# Design review: a minibinder against a DUF4312 family protein

Target, a Selenomonadaceae DUF4312 family protein or one domain of it: MFIVHEEVLQIEGTGETEKESFQDIFSRIKPELEKKYPGILLQIEPKKMDIKDAVISVHTERFLGMLFPRKRKLYKITAEITVKLSVFLTDTIKYRHEEEKLSVVQHILEMR

Starting minibinder, 78 residues: QEQEEELLKLAMLAFIEYMIEYYKKYIKKLERLIEFFAKYPNGSPDNRRALREAKEERSRAQREYDRFVREQRELERR

Structure prediction before any mutation:
């Protein structure tokens, strides 16, 4: 049985470039949903991203004390990600004799 | 305003790249599921349904992958 619904996440990502900030955002999608839905096997399909805020911070980093100051940039981007959540429950798999089959399906869905 | 448009283009490209990799991995997972259900010896109605659903989902995922690849090429031309 598939249980399917859409959810909107607000995620903040950071990086020294805009691209790194977006990559940071995407890397946070799965952990954020796993906190909210612990122990549930999820297939997470991102559908849409909307940028809500983008900030650049510039600060001076000191190298070798005060001898070689350098400016460093930090991008902070906040986005809303719309995701479609699917739970791959195989309730067509009967209780006891299908435990091994369910374990294989779960392993396949958890592959990197 | 010009900076905002550039940020949006970068965001779109970054998202498209992420989605291409997402569907590439998802298609692999679905192919593994299809193999698993196809090898089940009993041919039970539950297994046949699971196999059909996995094949249908793989076809949908392939269409989405192809769409994002097309969108990437179009956006990179701009």
């Amino acid at each position: 049985m598939f249980i399917v619904h859409e959810e909107v996440l607000q995620i903040e990502g950071t990086g020294e470039t805009e691209k790194e900030s977006f990559q940071d955002i995407f890397s946070r999608i799965k952990p954020e949903l796993e906190k909210k839905y612990p122990g549930i096997l999820l297939q997470i399909e991102p559908k849409k991203m909307d940028i809500k805020d983008a900030v650049i911070s510039v600060h001076t980093e000191r190298f070798l004390g005060m001898l070689f100051p350098r400016k460093r940039k930090l991008y902070k981007i906040t986005a809303e990600i719309t995701v479609k959540l699917s739970v791959f429950l195989t309730d067509t798999i009967k209780y006891r004799h299908e435990e091994e089959k369910l374990s294989v399906v779960q392993h396949i869905l958890e592959m990197r | 305003q010009e900076q905002e448009e550039e940020l949006l283009k970068l965001a779109m490209l970054a998202f498209i790249e992420y989605m291409i990799e997402y569907y590439k991995k998802y298609i692999k997972k679905l192919e593994r599921l299809i193999e698993f259900f196809a090898k089940y010896p009993n041919g039970s109605p539950d297994n046949r349904r699971a196999l059909r659903e996995a094949k249908e989902e793989r076809s949908r995922a392939q269409r989405e992958y192809d769409r994002f690849v097309r969108e990437q090429r179009e956006l990179e031309r701009r």

The binder laid its first helix across a long site. At one end, binder Leu7, Ala11, Ala14, Phe15 and Tyr18 covered a hydrophobic patch around target Phe22 and Phe26. In the middle, binder Phe15, Met19, Tyr22, Tyr23 and Tyr26 followed the target strand from Met49 back to Gln43. At the other end, binder Lys29, Arg32, Leu33, Phe36 and Phe37 met the target's C-terminal helix and tail. The binder's second helix contributed little beyond a salt bridge from Arg60 to target Glu45 and a hydrogen bond from Asn47 to target Lys101.

All structures here were computed rather than measured, and every verdict on binding is a prediction drawn from a modeled interface. Each mutant was made from, and compared with, the best design up to that point, called the parent sequence.

## A14I

The A14I mutant scored below the starting design. Binder Ala14 had rested against target Phe22, and with isoleucine there the binder could not be placed reliably. The branched side chain may have fitted poorly in these surroundings, but there were no new contacts to confirm it.

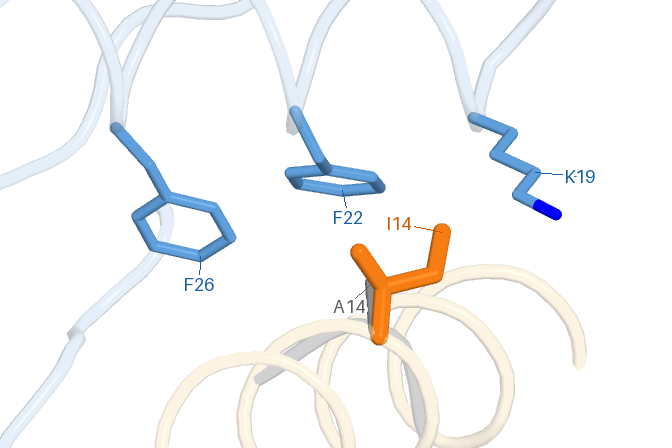
The A14I swap beside target Lys19, Phe22 and Phe26, with the old side chain gray, the new one orange and target residues blue. Dashes in these pictures mark polar contacts in a single prediction; the description keeps to bonds found in a majority of the models.

## K29T/F36V

Predicted affinity was far lower for K29T/F36V. Binder Lys29 had lain against target Leu109 and Met111 and hydrogen-bonded to their backbone, while binder Phe36 covered target Lys101, Val104 and Val105. No dependable bound arrangement emerged. Both replacements were shorter and probably loosened the hold on the target's C-terminal region, though their effects could not be separated.

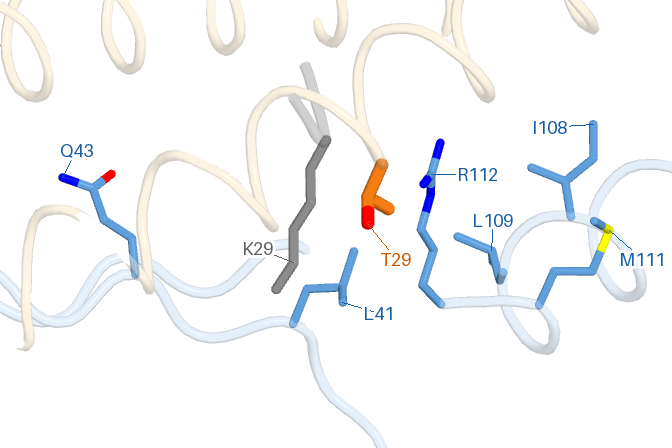
The K29T swap with target Gln43, Ile108, Leu109 and Met111.

## A11E

A11E was predicted to diminish binding sharply. The methyl group of binder Ala11 had sat against target Phe22 and Ile51. The mutant's position on the target was uncertain, but glutamate would have brought both bulk and a charge that is costly to bury into this nonpolar spot.

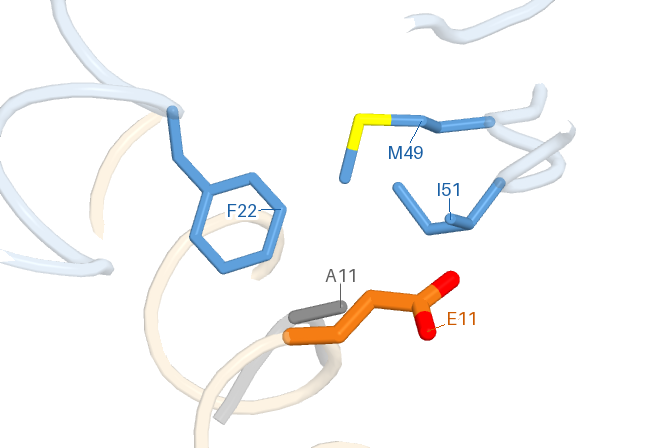
The A11E swap with target Phe22, Met49 and Ile51.

## A11L/K25E/Y40S

The A11L/K25E/Y40S mutant was a much poorer predicted binder, and it yielded no trustworthy complex. In the parent sequence, binder Lys25 only grazed target Arg112, and binder Tyr40 lay in a loop without a lasting contact. Suspicion therefore fell on binder Leu11, which may have been too large for the space beside target Phe22 and Ile51. That reading agreed with A11E, although the swap was not tested alone.

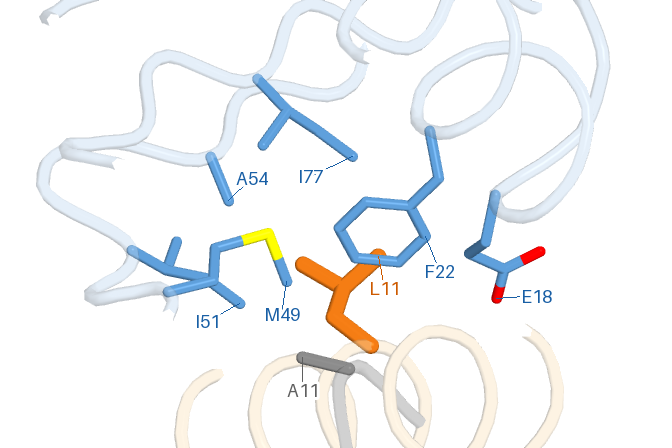
The A11L swap among target residues including Phe22, Met49 and Ile51.

## F15W

F15W was predicted to boost binding greatly, and this mutant became the parent sequence. Binder Trp15 touched the same residues as phenylalanine had, target Phe26 and the strand from Pro46 to Met49, and binder Tyr18 gained contact with target Ile29. The larger indole plausibly filled the space between the target's helix and strand more completely in this background.

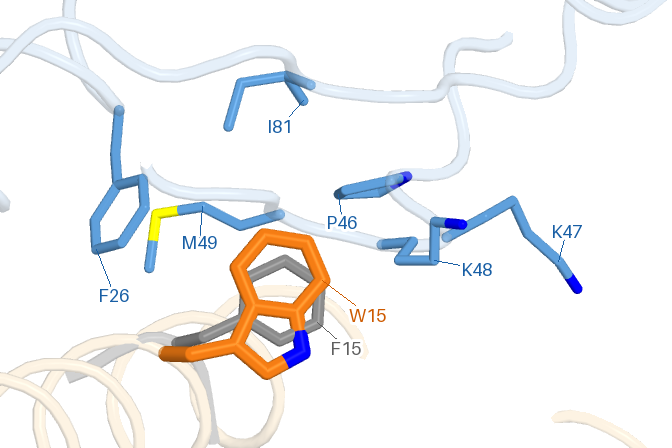
The F15W swap with target Phe26, Pro46, Lys47, Lys48, Met49 and Ile81.

## Y22N/F37M/N47H

Y22N/F37M/N47H scored far below the parent sequence. Binder Asn22 kept tyrosine's hydrogen bond to the backbone of target Ile44, but lost the bond to Gln43 and the ring's packing along Ile44, Glu45 and Pro46. Binder residue 37 moved from target Val105 to Phe88 and Ile93, and binder residue 47 gave up its hydrogen bond to target Lys101. Binder Leu33 also left target Val105, suggesting a rearrangement at that end which no single swap could be blamed for.

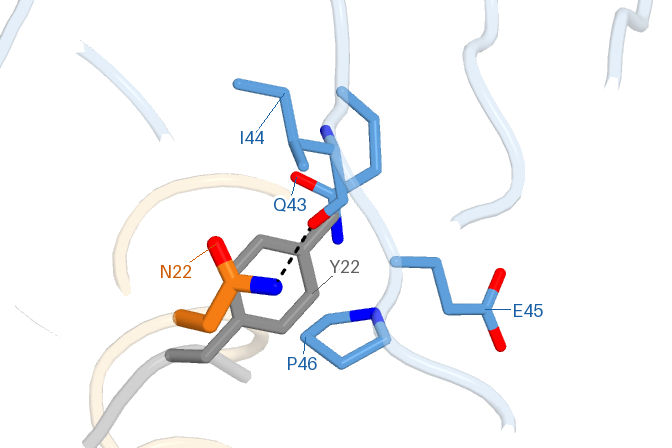
The Y22N swap along target Gln43, Ile44, Glu45 and Pro46.

## A61N

A61N was predicted to destabilize the complex severely. Neither alanine nor asparagine at this position in the binder's second helix made a persistent target contact, and the only loss was between binder Phe37 and target Val105. The contacts did not explain so large a drop. Asparagine favors helices less than alanine does, so the binder's own fold may have suffered.

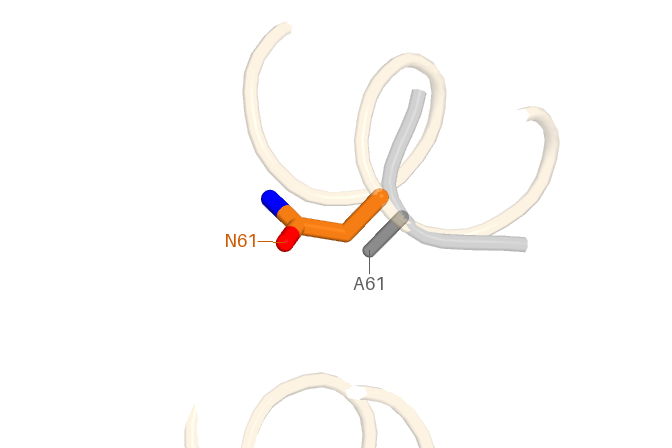
The A61N swap, with no target residue near enough to be drawn.

## M19Q/E56R

Predicted affinity was higher for M19Q/E56R, and both swaps were carried forward. Binder Gln19 preserved methionine's contact with target Pro46 and added a hydrogen bond to its backbone, a natural role for an amide beside an exposed strand. Binder residue 56 stayed off the interface before and after.

Elsewhere, binder Trp15 reached target Ile81 and binder Glu53 bonded to the backbone of target Met1. In exchange, binder Tyr22 lost its hydrogen bonds, and binder Glu17 its salt bridge to target Lys19. Gln19 offered the more direct explanation, but a contribution from Arg56 could not be excluded.

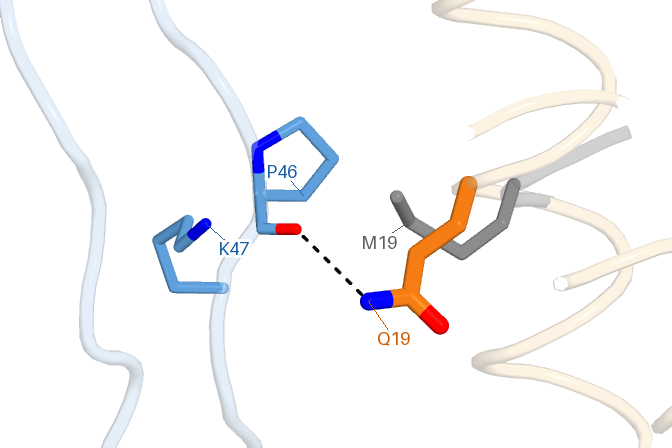
The M19Q swap beside target Pro46 and Lys47.

## W15F/K29R

W15F/K29R scored about level with the parent sequence and was not kept. Binder Phe15 retained all of tryptophan's partners. Binder Arg29 still lay against target Leu109 and Met111, but traded the backbone bond to Leu109 for a bond to target Gln43, while binder Arg32 lost target Ile108. Given the earlier gain from F15W, either arginine compensated for the smaller ring or tryptophan mattered less in this background.

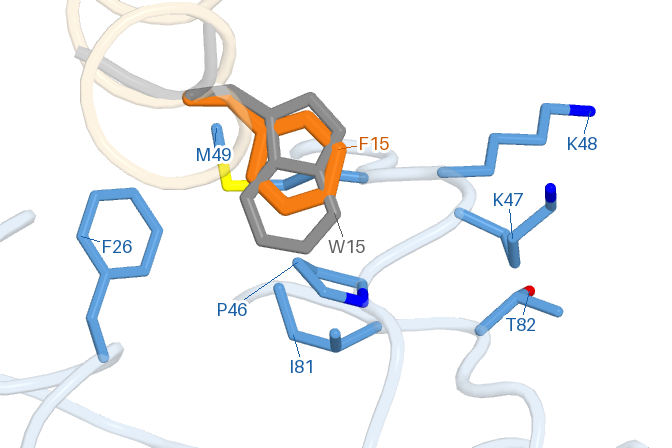
The W15F swap with target Phe26, Pro46 through Met49, Ile81 and Thr82.

## L33A

L33A left predicted affinity essentially unchanged, so leucine stayed. Binder Leu33 had contacted target Val105 and Ile108, whereas alanine met target Phe88. Binder Lys29 left target Leu109 for Phe88 and a salt bridge with Asp91, and binder Phe37 picked up target Thr90. This end of the interface seemed able to settle into another arrangement of similar worth.

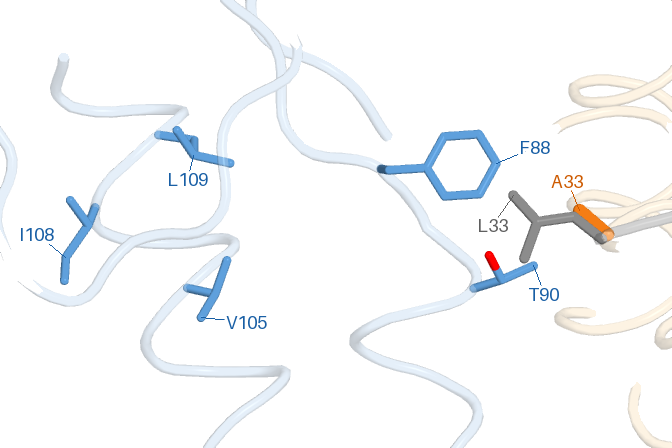
The L33A swap with target Phe88, Thr90, Val105, Ile108 and Leu109.

## Y18F/K29Q

Together, Y18F/K29Q made a far poorer predicted binder. Binder Phe18 kept tyrosine's contacts with target Phe26, Ile29 and Pro46. Binder Gln29 hydrogen-bonded to target Gln43 and the Leu109 backbone, but lacked lysine's packing on Leu109 and Met111 and its bond to the Met111 backbone. A long, positive side chain may suit the carbonyls at the end of the target's helix better, although the missing tyrosine hydroxyl could also have mattered.

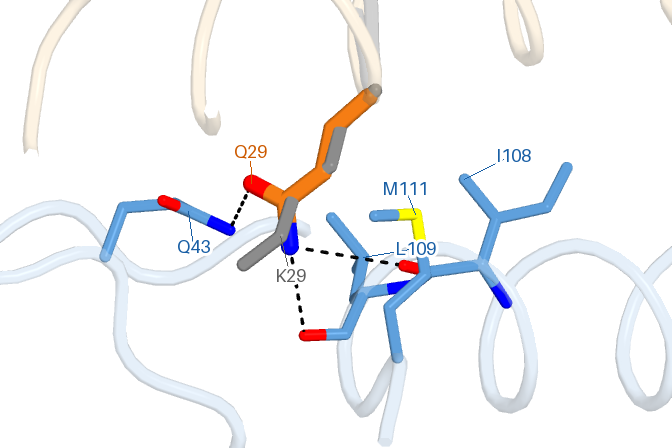
The K29Q swap with target Gln43, Ile108, Leu109 and Met111.

## Y18R/Y23L/Y26K

Y18R/Y23L/Y26K was predicted to diminish binding greatly, and the mutant had no reliable placement. Binder Tyr18 had covered target Phe26, Ile29 and Pro46, binder Tyr23 had hydrogen-bonded to target Glu45, and binder Tyr26 had leaned on target Gln43. Removing these rings while putting a charge on the hydrophobic patch probably undermined the center of the interface.

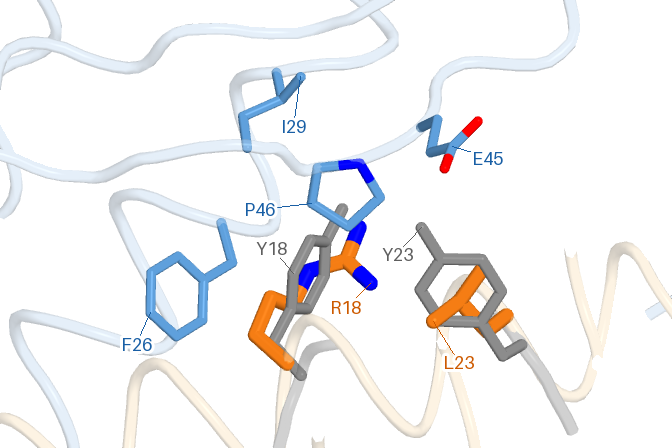
The Y18R and Y23L swaps laid onto the earlier design's pose, with target Phe26, Ile29, Glu45 and Pro46.

## L7F/A14L/Y26H

The L7F/A14L/Y26H mutant scored above the parent sequence and replaced it. Binder Phe7 kept leucine's contacts with target Glu18 and Phe22 and extended to Ile51, Ala54 and Ile77. Binder Leu14 added target Lys19 to the Phe22 and Phe26 that alanine had touched. Binder His26 only brushed target Gln43, and binder Ala11 lost target Ile51. Broader hydrophobic coverage around target Phe22 likely outweighed those losses, but the credit belonged to the swaps as a group.

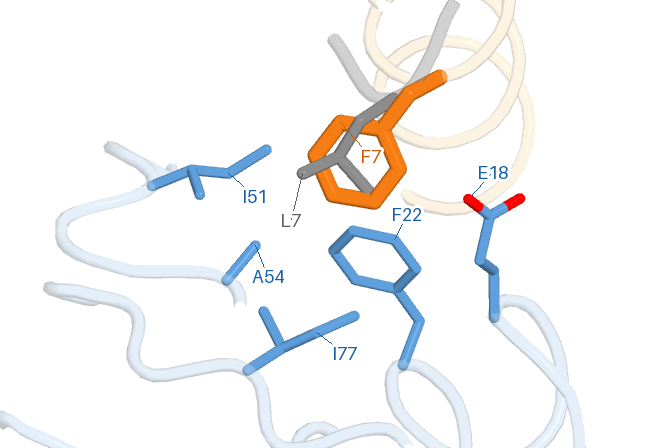
The L7F swap with target Glu18, Phe22, Ile51, Ala54 and Ile77.

## K25R

K25R made no appreciable difference to predicted binding and was not adopted. Either side chain lay against target Arg112 and nothing else shifted, as might be expected for a conservative swap at the rim.

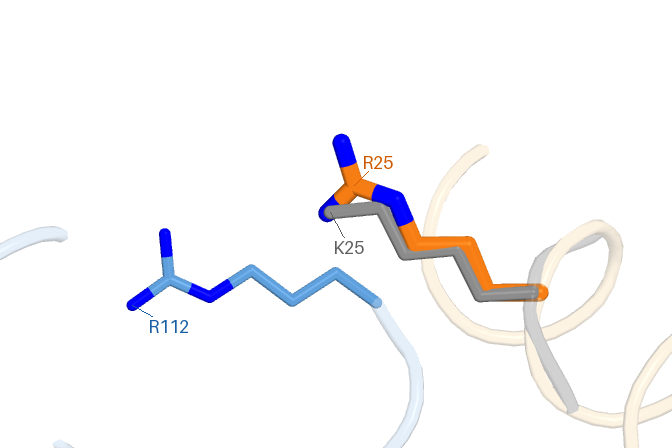
The K25R swap beside target Arg112.

## Y22L

With Y22L, predicted affinity was much lower. Binder Tyr22 had spanned target Ile44, Glu45 and Pro46, but leucine reached only Pro46. New contacts elsewhere, including binder His26 with target Gln43, did not make up for it. Since the tyrosine had already lost its hydrogen bonds in the parent sequence, its value probably lay in the flat ring covering the strand.

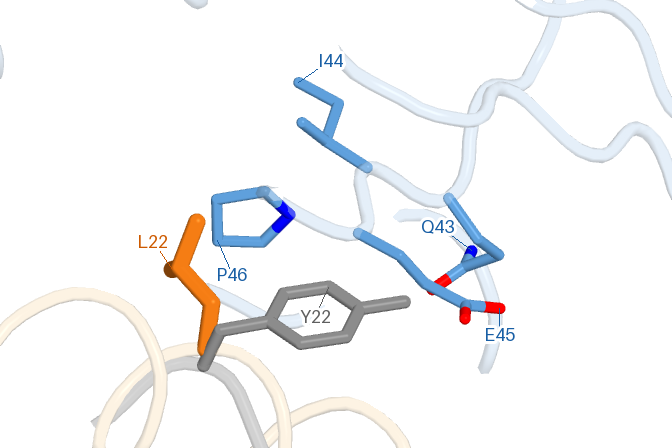
The Y22L swap along target Gln43, Ile44, Glu45 and Pro46.

## Y18I/R49E/E53Q

Y18I/R49E/E53Q was predicted to destabilize the complex. Binder Ile18 held target Phe26 and Pro46 but fell short of Ile29. Binder residue 49 had no consistent partner in either form, and binder residue 53 lost only a faint touch on target Met1. The shorter reach at position 18 was the likeliest cause, though the altered charges on the second helix may have contributed.

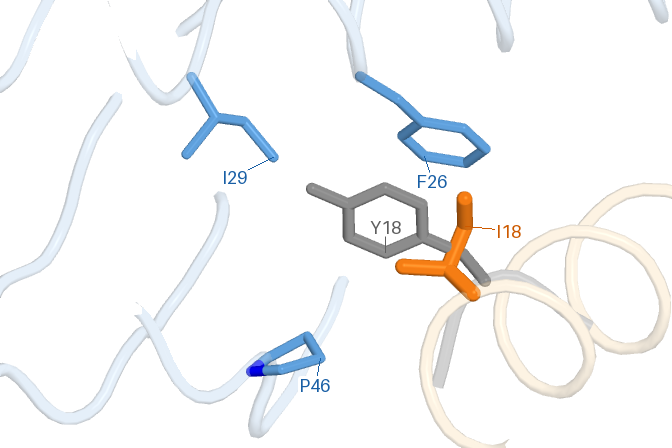
The Y18I swap with target Phe26, Ile29 and Pro46.

## L14T

L14T scored on a par with the parent sequence, which was retained. Binder Thr14 met target Lys19, Phe22 and Phe26 just as leucine had. Binder Glu17 regained its salt bridge with target Lys19, while binder Gln19 lost a bond to the backbone of target Lys47. With both leucine and the β-branched threonine tolerated here, neither size nor branching alone accounted for A14I, which had been tested in a different background.

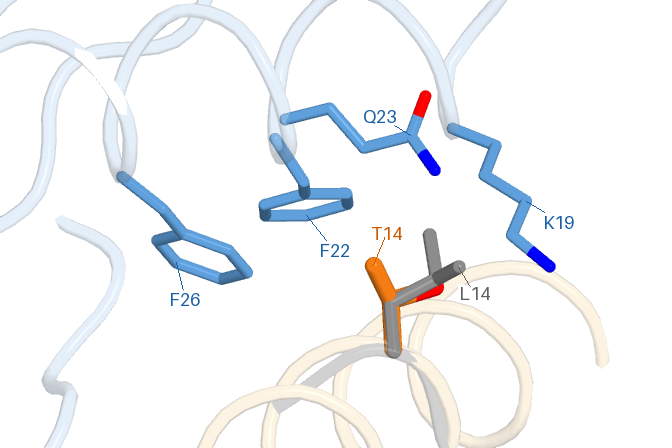
The L14T swap with target Lys19, Phe22, Gln23 and Phe26.

## The resulting design: L7F/A14L/F15W/M19Q/Y26H/E56R

The best design was a far better predicted binder than the starting one, and its interface was modeled with confidence.

Final sequence: QEQEEEFLKLAMLLWIEYQIEYYKKHIKKLERLIEFFAKYPNGSPDNRRALREAKRERSRAQREYDRFVREQRELERR

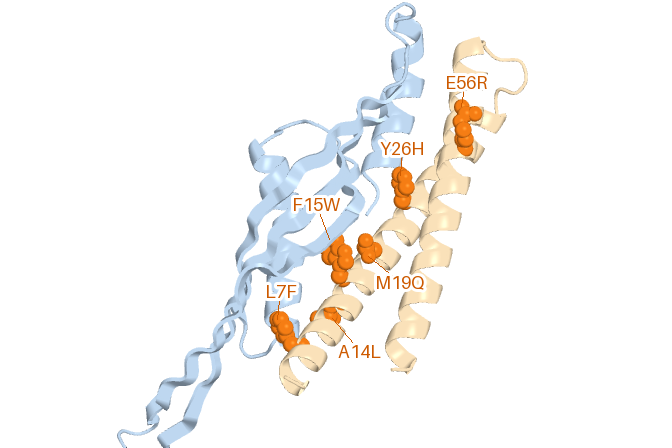
The whole final complex, with the target pale blue, the binder pale orange and side chains that differ from the start as orange spheres.

## What this target wants from a binder

The predictions favored a helix that covered the patch around target Phe22 and Phe26 with large hydrophobic side chains: binder Phe7, Trp15 and Tyr18. Tryptophan had the clearest individual support, although phenylalanine sufficed alongside K29R. Between these rings, binder position 11 fared best as alanine, while position 14 accepted leucine or threonine.

Along the target strand, the predictions favored an aromatic ring at binder position 22. The best design flanked it with Gln19, bonded to the target backbone, and Tyr23, bonded to target Glu45. At the target's C-terminal end, the better-scoring designs had lysine or arginine at binder position 29 and kept Phe36, though that evidence came from combined swaps. Binder positions 25 and 33 were more forgiving.

The changes to avoid, on these predictions, were charge or bulk at binder position 11, loss of the ring at 22, and asparagine at 61, even though that position lay away from the target. Mutants that replaced binder Tyr18 or put a shorter, neutral residue at 29 also consistently scored lower, always in company with other swaps.